Researcher: The target is bacterial ribose 5-phosphate isomerase B: MDKDKRIIIGSDHAAFELKEKIKDLLVGLDYEVEDAGTYSTTSVNYADFGKKVAKAVSDGTFDRGILLCGTGIGMSMQANRFKGVRAALCSDIFSVRMSRQHNDANILVMGGRVIGDILAFELVREWLDTPFEGGRHLDRILSLDEVG

The starting design is a 71-residue minibinder: HHLSAEELRAMQAFAESVHKKYKGKKPPEADRAVMRAQLDQLEQADREGYTVEERRRVMRIKLMLRALLAR

Predicted complex (target, then binder):
Amino acid sequence: MDKDKRIIIGSDHAAFELKEKIKDLLVGLDYEVEDAGTYSTTSVNYADFGKKVAKAVSDGTFDRGILLCGTGIGMSMQANRFKGVRAALCSDIFSVRMSRQHNDANILVMGGRVIGDILAFELVREWLDTPFEGGRHLDRILSLDEVG
Amino acid sequence: HHLSAEELRAMQAFAESVHKKYKGKKPPEADRAVMRAQLDQLEQADREGYTVEERRRVMRIKLMLRALLAR
Repeated sequence: MDKDKRIIIGSDHAAFELKEKIKDLLVGLDYEVEDAGTYSTTSVNYADFGKKVAKAVSDGTFDRGILLCGTGIGMSMQANRFKGVRAALCSDIFSVRMSRQHNDANILVMGGRVIGDILAFELVREWLDTPFEGGRHLDRILSLDEVG
Repeated sequence: HHLSAEELRAMQAFAESVHKKYKGKKPPEADRAVMRAQLDQLEQADREGYTVEERRRVMRIKLMLRALLAR
């Protein structure tokens, strides 16, 4: 299996249904999807899915991940505590493009209470299709890893 | 096939040297062809047998190669 076509995804209970729809979208785009949870609309242990996704990206098991929760704010803060993770909370096309073009974001975070399904699908498509620009942005990103 | 730690270090050193030499400019086609082949190898490599350190090295090399090839 091509490892660049693998994505790990997670959500809390509030974004469970959106996560399931995004999984269908990703499978339709020929991605292999790993679902780190949650696995129902019942609120249980939802903090674990965020750590699972962030750790998998941090330790190189997956190149990219997607995290969904109510607002996404706390989730993005948590994910960015992991070495090498560049989690970007996005709610619009421009921020998604900049997260990729200038920052090589490797985790997309979205708030299911902030954006609707149609916008979320467009953000995922744009995020997957937008390459990192490199250049001066590469130097900046490499220096982030040095701070730790 | 899994790339050895030594092969990965060599790929990283090459990417770093190209970056330093052609910073801000498009690398020559000879270097770009090598980088495309390296990126293809890394995208096809099975990571199951790698340590965390090796997997992070793979991710860093892929970032550098994609950035250099974007020029």

How does it sit?

Modeller: All structures and outcomes here are computed, not measured. The binder's third helix does most of the work. Its L63 and A67 lie on target F132 and L138, while its arginines and K62 meet a largely acidic surface. Binder E43, D46 and R47, at the end of the second helix and in the following loop, lie by the target's N-terminus, and H19 and K23 reach target D139.

Researcher: Taking that as the baseline, what does V52A do in the binder's third helix?

Modeller: V52 rests against target D59. Predicted binding is weaker with alanine. It still touches D59, but binder R56 loses a hydrogen bond to target S58, so valine may help position its neighbors.

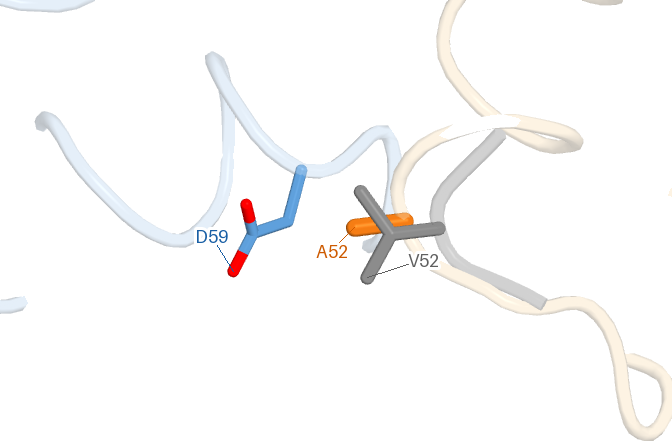
V52A beside target D59, with the old side chain in gray, the new one in orange and the target in blue. In every panel, a dashed line is a polar contact in that particular model; the text counts only contacts that most of the models share.

Researcher: What about R66Y, further along that helix?

Modeller: R66 forms a salt bridge with target D4. The calculation strongly disfavors tyrosine and cannot place the binder reliably. Losing a positive charge beside an acidic patch is a plausible cause.

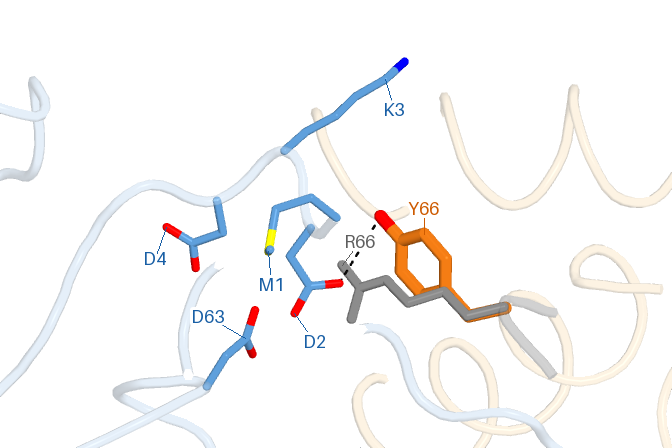
R66Y with target D2, K3, D4 and D63.

Researcher: And R56H, in the same helix?

Modeller: R56 hydrogen-bonds to target S58, including its backbone, despite the like charge of target K83 nearby. Predicted affinity decreases. The binding geometry becomes uncertain, so I can only suggest that histidine is too short to keep those bonds.

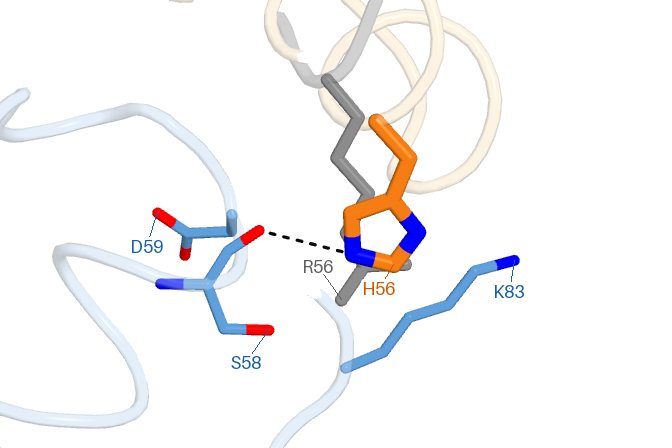
R56H with target S58, D59 and K83.

Researcher: How does R47Y fare in the binder's loop?

Modeller: R47 pairs with target D63 and hydrogen-bonds to the backbone of target G60, near the positive target R6. This is a predicted loss. Tyrosine lies against target K3 instead, which apparently cannot make up for the polar bonds.

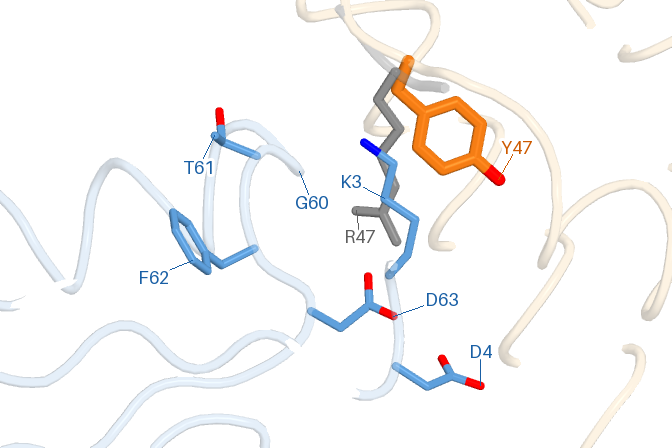
R47Y with target K3, G60 and D63.

Researcher: Back at position 56, what about R56I?

Modeller: This again replaces the arginine bonded to target S58, and the calculation disfavors it. Isoleucine touches target D59 but has no side-chain donor. Together with histidine, it suggests that this site needs both reach and hydrogen bonding.

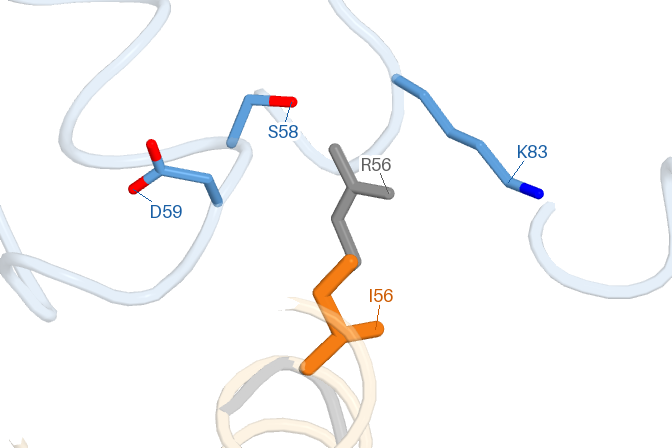
R56I with target S58, D59 and K83.

Researcher: What happens with M59Y in the third helix?

Modeller: M59 sits on target G60. Predicted affinity is essentially unchanged, so methionine stays. Tyrosine contacts target D63 and hydrogen-bonds to target D104 and N106, while binder M64 replaces A67 against target L138. The new bonds may only repay the cost of taking polar groups out of water.

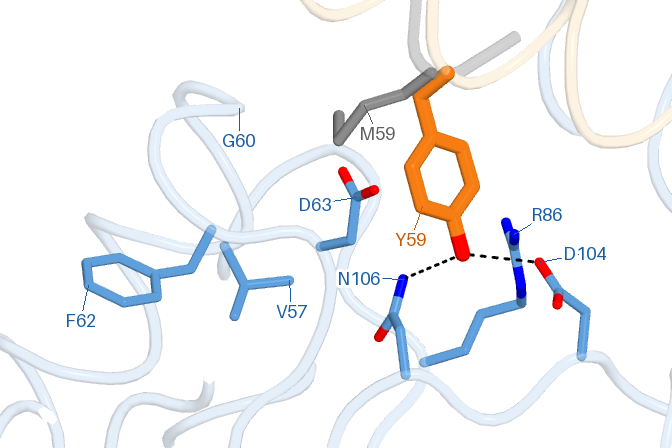
M59Y with target G60, D63, D104 and N106.

Researcher: And R55M, a turn earlier?

Modeller: R55 hydrogen-bonds to the backbone of target D59 and leans on target G60. Methionine gives weaker predicted binding. It keeps the G60 contact but loses the hydrogen bond and the charge, suggesting that a long side chain alone is not enough.

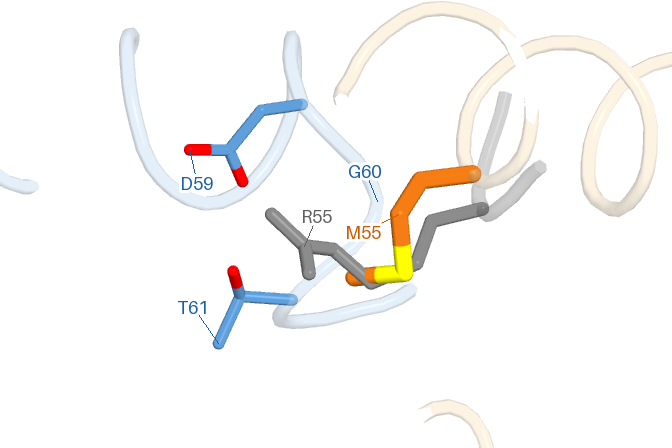
R55M with target D59, G60 and T61.

Researcher: What if the loop charge is reversed with R47E?

Modeller: That replaces the arginine linking target G60 and D63. Predicted affinity falls. Glutamate forms a salt bridge with target K3, but the original links go, as does the bridge from binder K23 to target D139. K3 seems a poorer partner for this position.

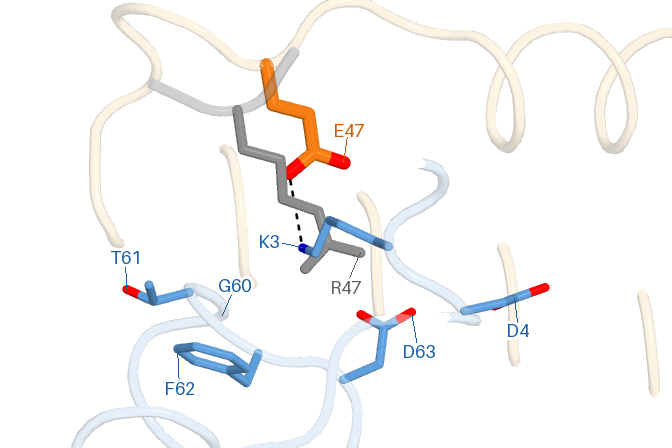
R47E with target K3, G60 and D63.

Researcher: Next door, what does D46N do?

Modeller: D46 has a salt bridge to target K3. The calculation shows no real difference, and the baseline stands. Asparagine makes no lasting target contact, so that bridge probably contributes little, as is common for charge pairs exposed to water.

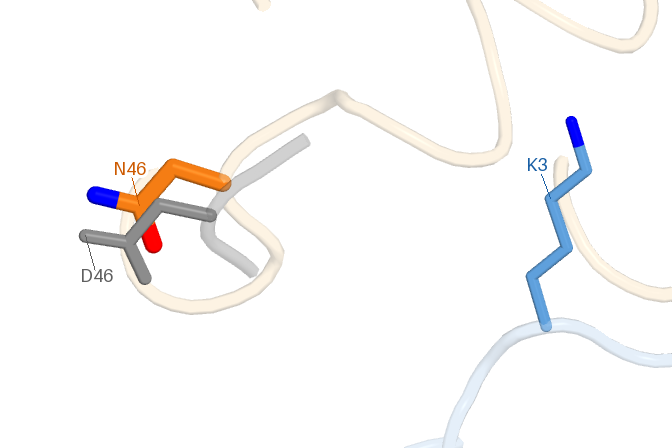
D46N with target K3.

Researcher: How about A70F, at the end of the third helix?

Modeller: A70 only grazes target F132 and E133. Predicted binding stays about level, so alanine remains. The ring finds no stable contact, and an aromatic neighbor evidently does not guarantee stacking.

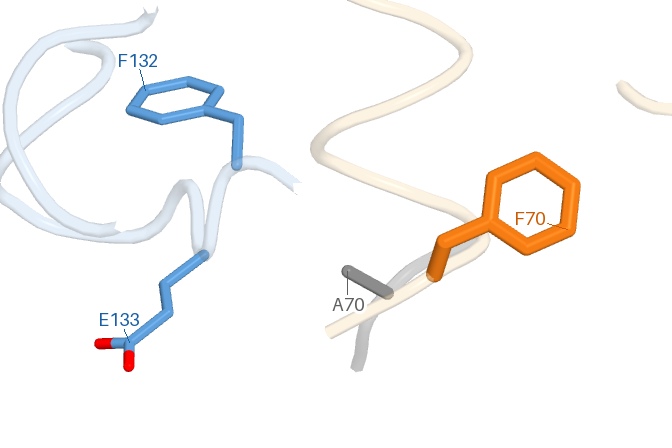
A70F with target F132 and E133.

Researcher: And A67G, in the same helix?

Modeller: A67 lies against target F132 and L138. The result is a large predicted gain, and A67G enters the baseline. Glycine just brushes those residues and target G134 and G135. Binder L63 now reaches target I141, L68 meets target L138, and E43 makes a backbone hydrogen bond with target K3, although H19 leaves L138. Glycine usually destabilizes a helix, but here losing the methyl group may let the helix settle more snugly.

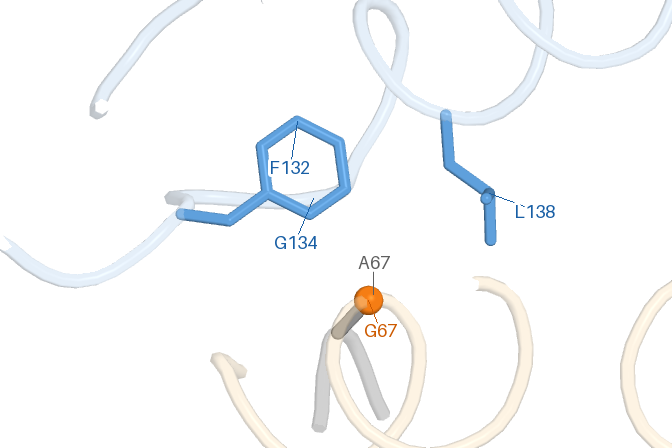
A67G with target F132, G134 and L138.

Researcher: On that baseline, what does R71Q do?

Modeller: R71, the binder's last residue, has no persistent partner on the target. Predicted affinity hardly moves, and the mutation is not kept. Glutamine touches target G135, apparently to little effect here.

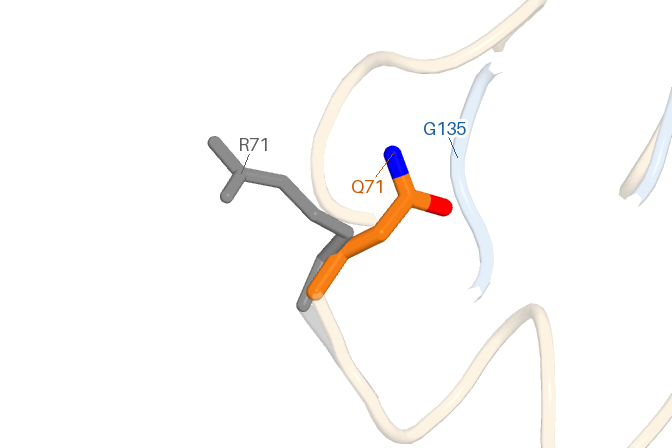
R71Q with target G135.

Researcher: What about R60Q in the third helix?

Modeller: R60 now forms salt bridges with target D145 and E146. Glutamine is disfavored by the calculation. It only skims target L142 and D145, and the backbone bond from binder E43 to target K3 disappears. Binder R47 picks up bonds to target D4 and T61, but these seem not to offset the lost charge pairing.

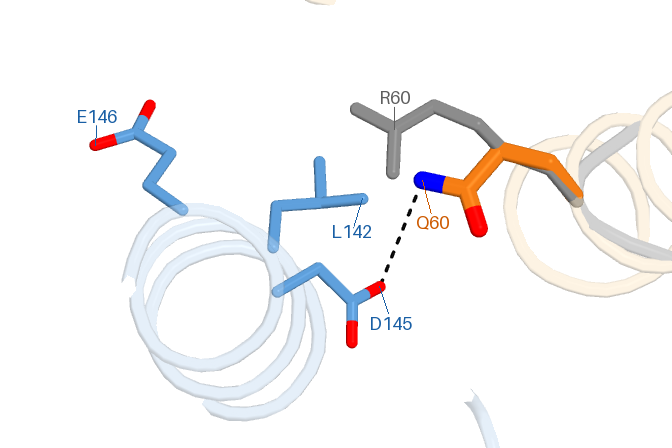
R60Q with target L142, D145 and E146.

Researcher: And R47Q in the loop?

Modeller: R47 still holds target G60 and D63, and also rests on target K3. Predicted binding is much weaker. Glutamine hydrogen-bonds only to K3, while binder E43 loses its backbone bond and M59 comes off target D63. Tyrosine, glutamate and glutamine all give up the G60 and D63 links, which points to those as arginine's contribution.

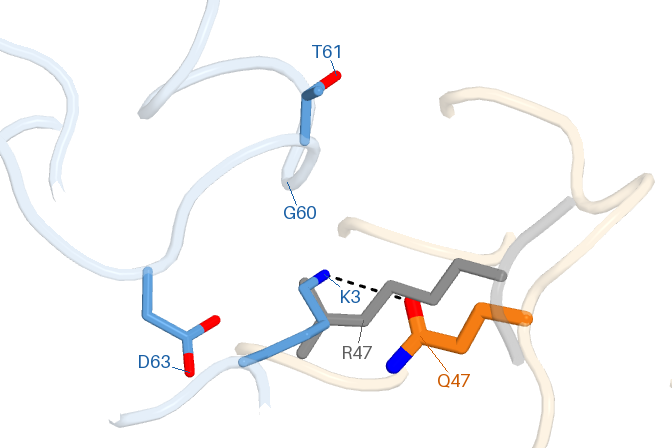
R47Q with target K3, G60 and D63.

Researcher: How does E43R fare in the second helix?

Modeller: E43 bonds to target K3 through its backbone, but its negative charge lies near target D2 and D4. Predicted affinity increases, and E43R joins A67G in the baseline. Arginine keeps the backbone bond, lies against D4 and forms a salt bridge with it, probably turning repulsion into attraction.

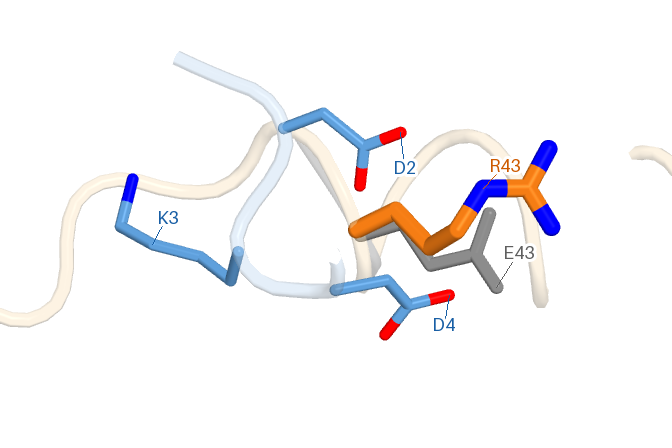
E43R with target D2, K3 and D4.

Researcher: With that in place, what does R71Q do?

Modeller: The terminal R71 still lacks a stable target contact. This time the calculation favors the mutation, and it is carried forward. Glutamine touches target G135 just as before, so the contacts do not explain the difference. The effect may depend on the rest of the binder.

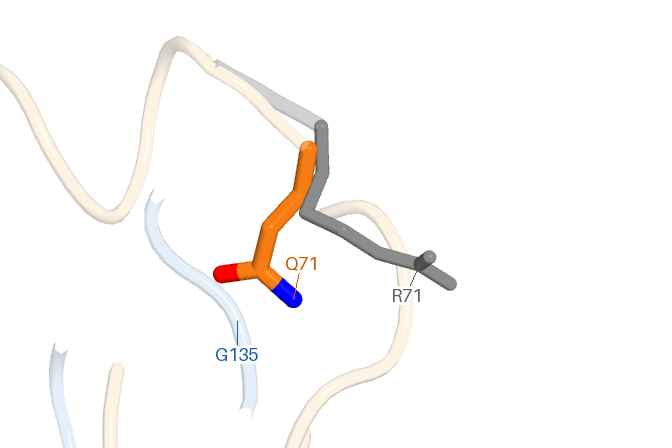
R71Q with target G135, on the binder carrying E43R.

Researcher: What happens with G67K?

Modeller: G67 lightly brushes the target's F132 to G135 loop and L138. Lysine brings a large predicted loss, with no dependable binding geometry. Since glycine outdoes both alanine and lysine, the likeliest reading is that there is little room for a side chain.

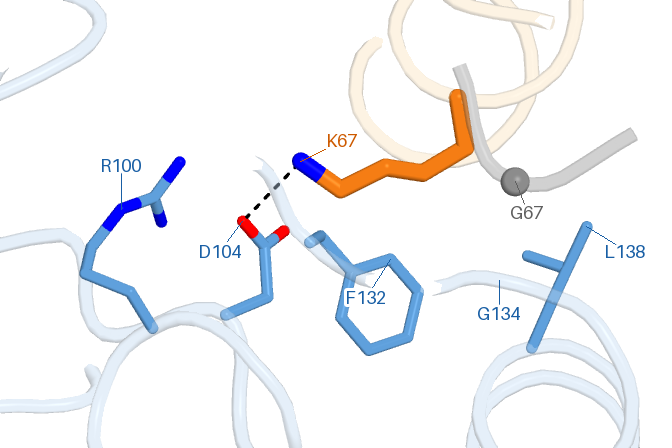
G67K with target F132, G134 and L138.

Researcher: And R43K?

Modeller: In this baseline R43 pairs with target D2 and D4 and keeps the backbone bond to target K3. Predicted binding is comparable with lysine, so arginine stays. Lysine retains the D4 bridge and the K3 bond, though not the D2 bridge. Positive charge near D4 seems to matter more than which residue supplies it.

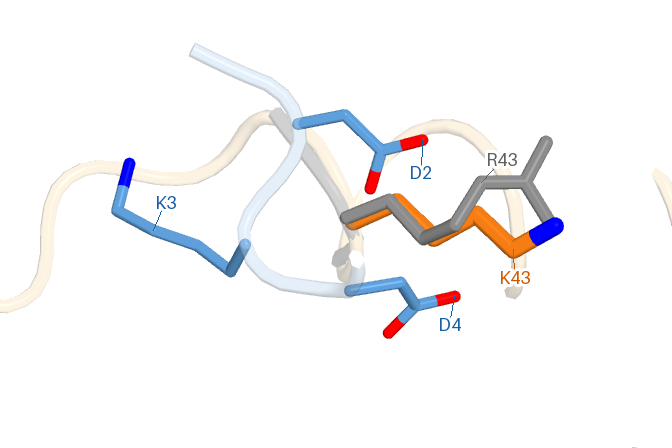
R43K with target D2, K3 and D4.

Researcher: What about A45Y in the loop?

Modeller: A45 hydrogen-bonds to target K3 through its backbone. Predicted affinity drops, and the mutation is left out. Tyrosine loses that bond and scarcely reaches target G60. Binder R47 shifts from target K3 toward D4 and T61, while binder R56 and M59 lose packing on target D59 and D63, respectively. The bulky ring probably displaces the loop.

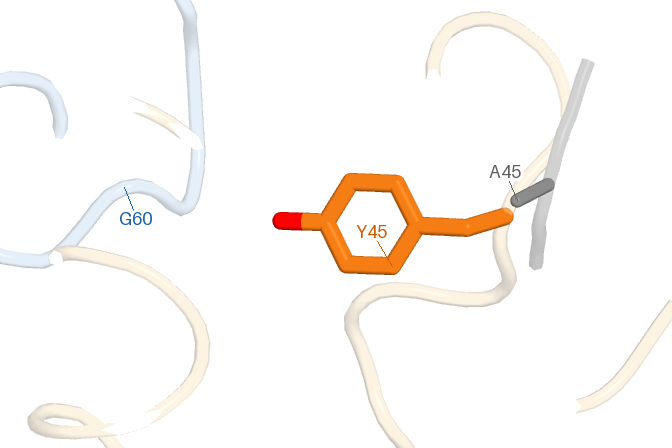
A45Y with target G60.

Researcher: Which design comes out best overall?

Modeller: The one with E43R+A67G+R71Q. Its predicted binding is much stronger than that of the starting design, and its interface is modelled with confidence.

Its sequence is: HHLSAEELRAMQAFAESVHKKYKGKKPPEADRAVMRAQLDQLRQADREGYTVEERRRVMRIKLMLRGLLAQ

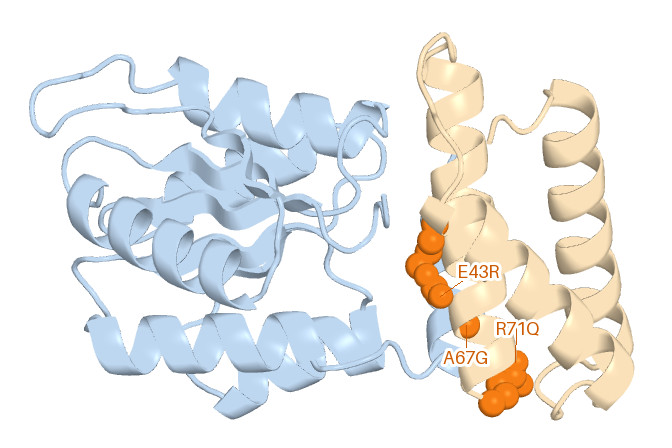
The final complex, with the target in pale blue, the binder in pale orange and the side chains that differ from the start as orange spheres.

Researcher: So what does this target want from a binder?

Modeller: The predictions favor positive side chains facing its acidic residues, ideally ones that also reach its backbone. That means arginine at binder 47 for target D63 and G60, at 55 for target D59, at 56 for target S58 and at 60 for target D145. Arginine is also preferred to tyrosine at 66, where it ends up paired with target D104. Either arginine or lysine suits 43, opposite target D4. Binder K62 bridges target D4 and D63, though no step tests it.

The hydrophobic patch of target F132, L138 and L142 is covered by binder L63, M64 and L68, also untested, and the calculation favors glycine among them at 67. It prefers valine to alanine at 52, and glutamine at 71, though only once E43R is present. Positions 46, 59 and 70 tolerate the substitutions tried without a predicted gain.

The things to avoid are bulk at 45 or 67, a negative charge at 43, and trading the interface arginines for neutral or acidic residues, even ones that make a new contact of their own.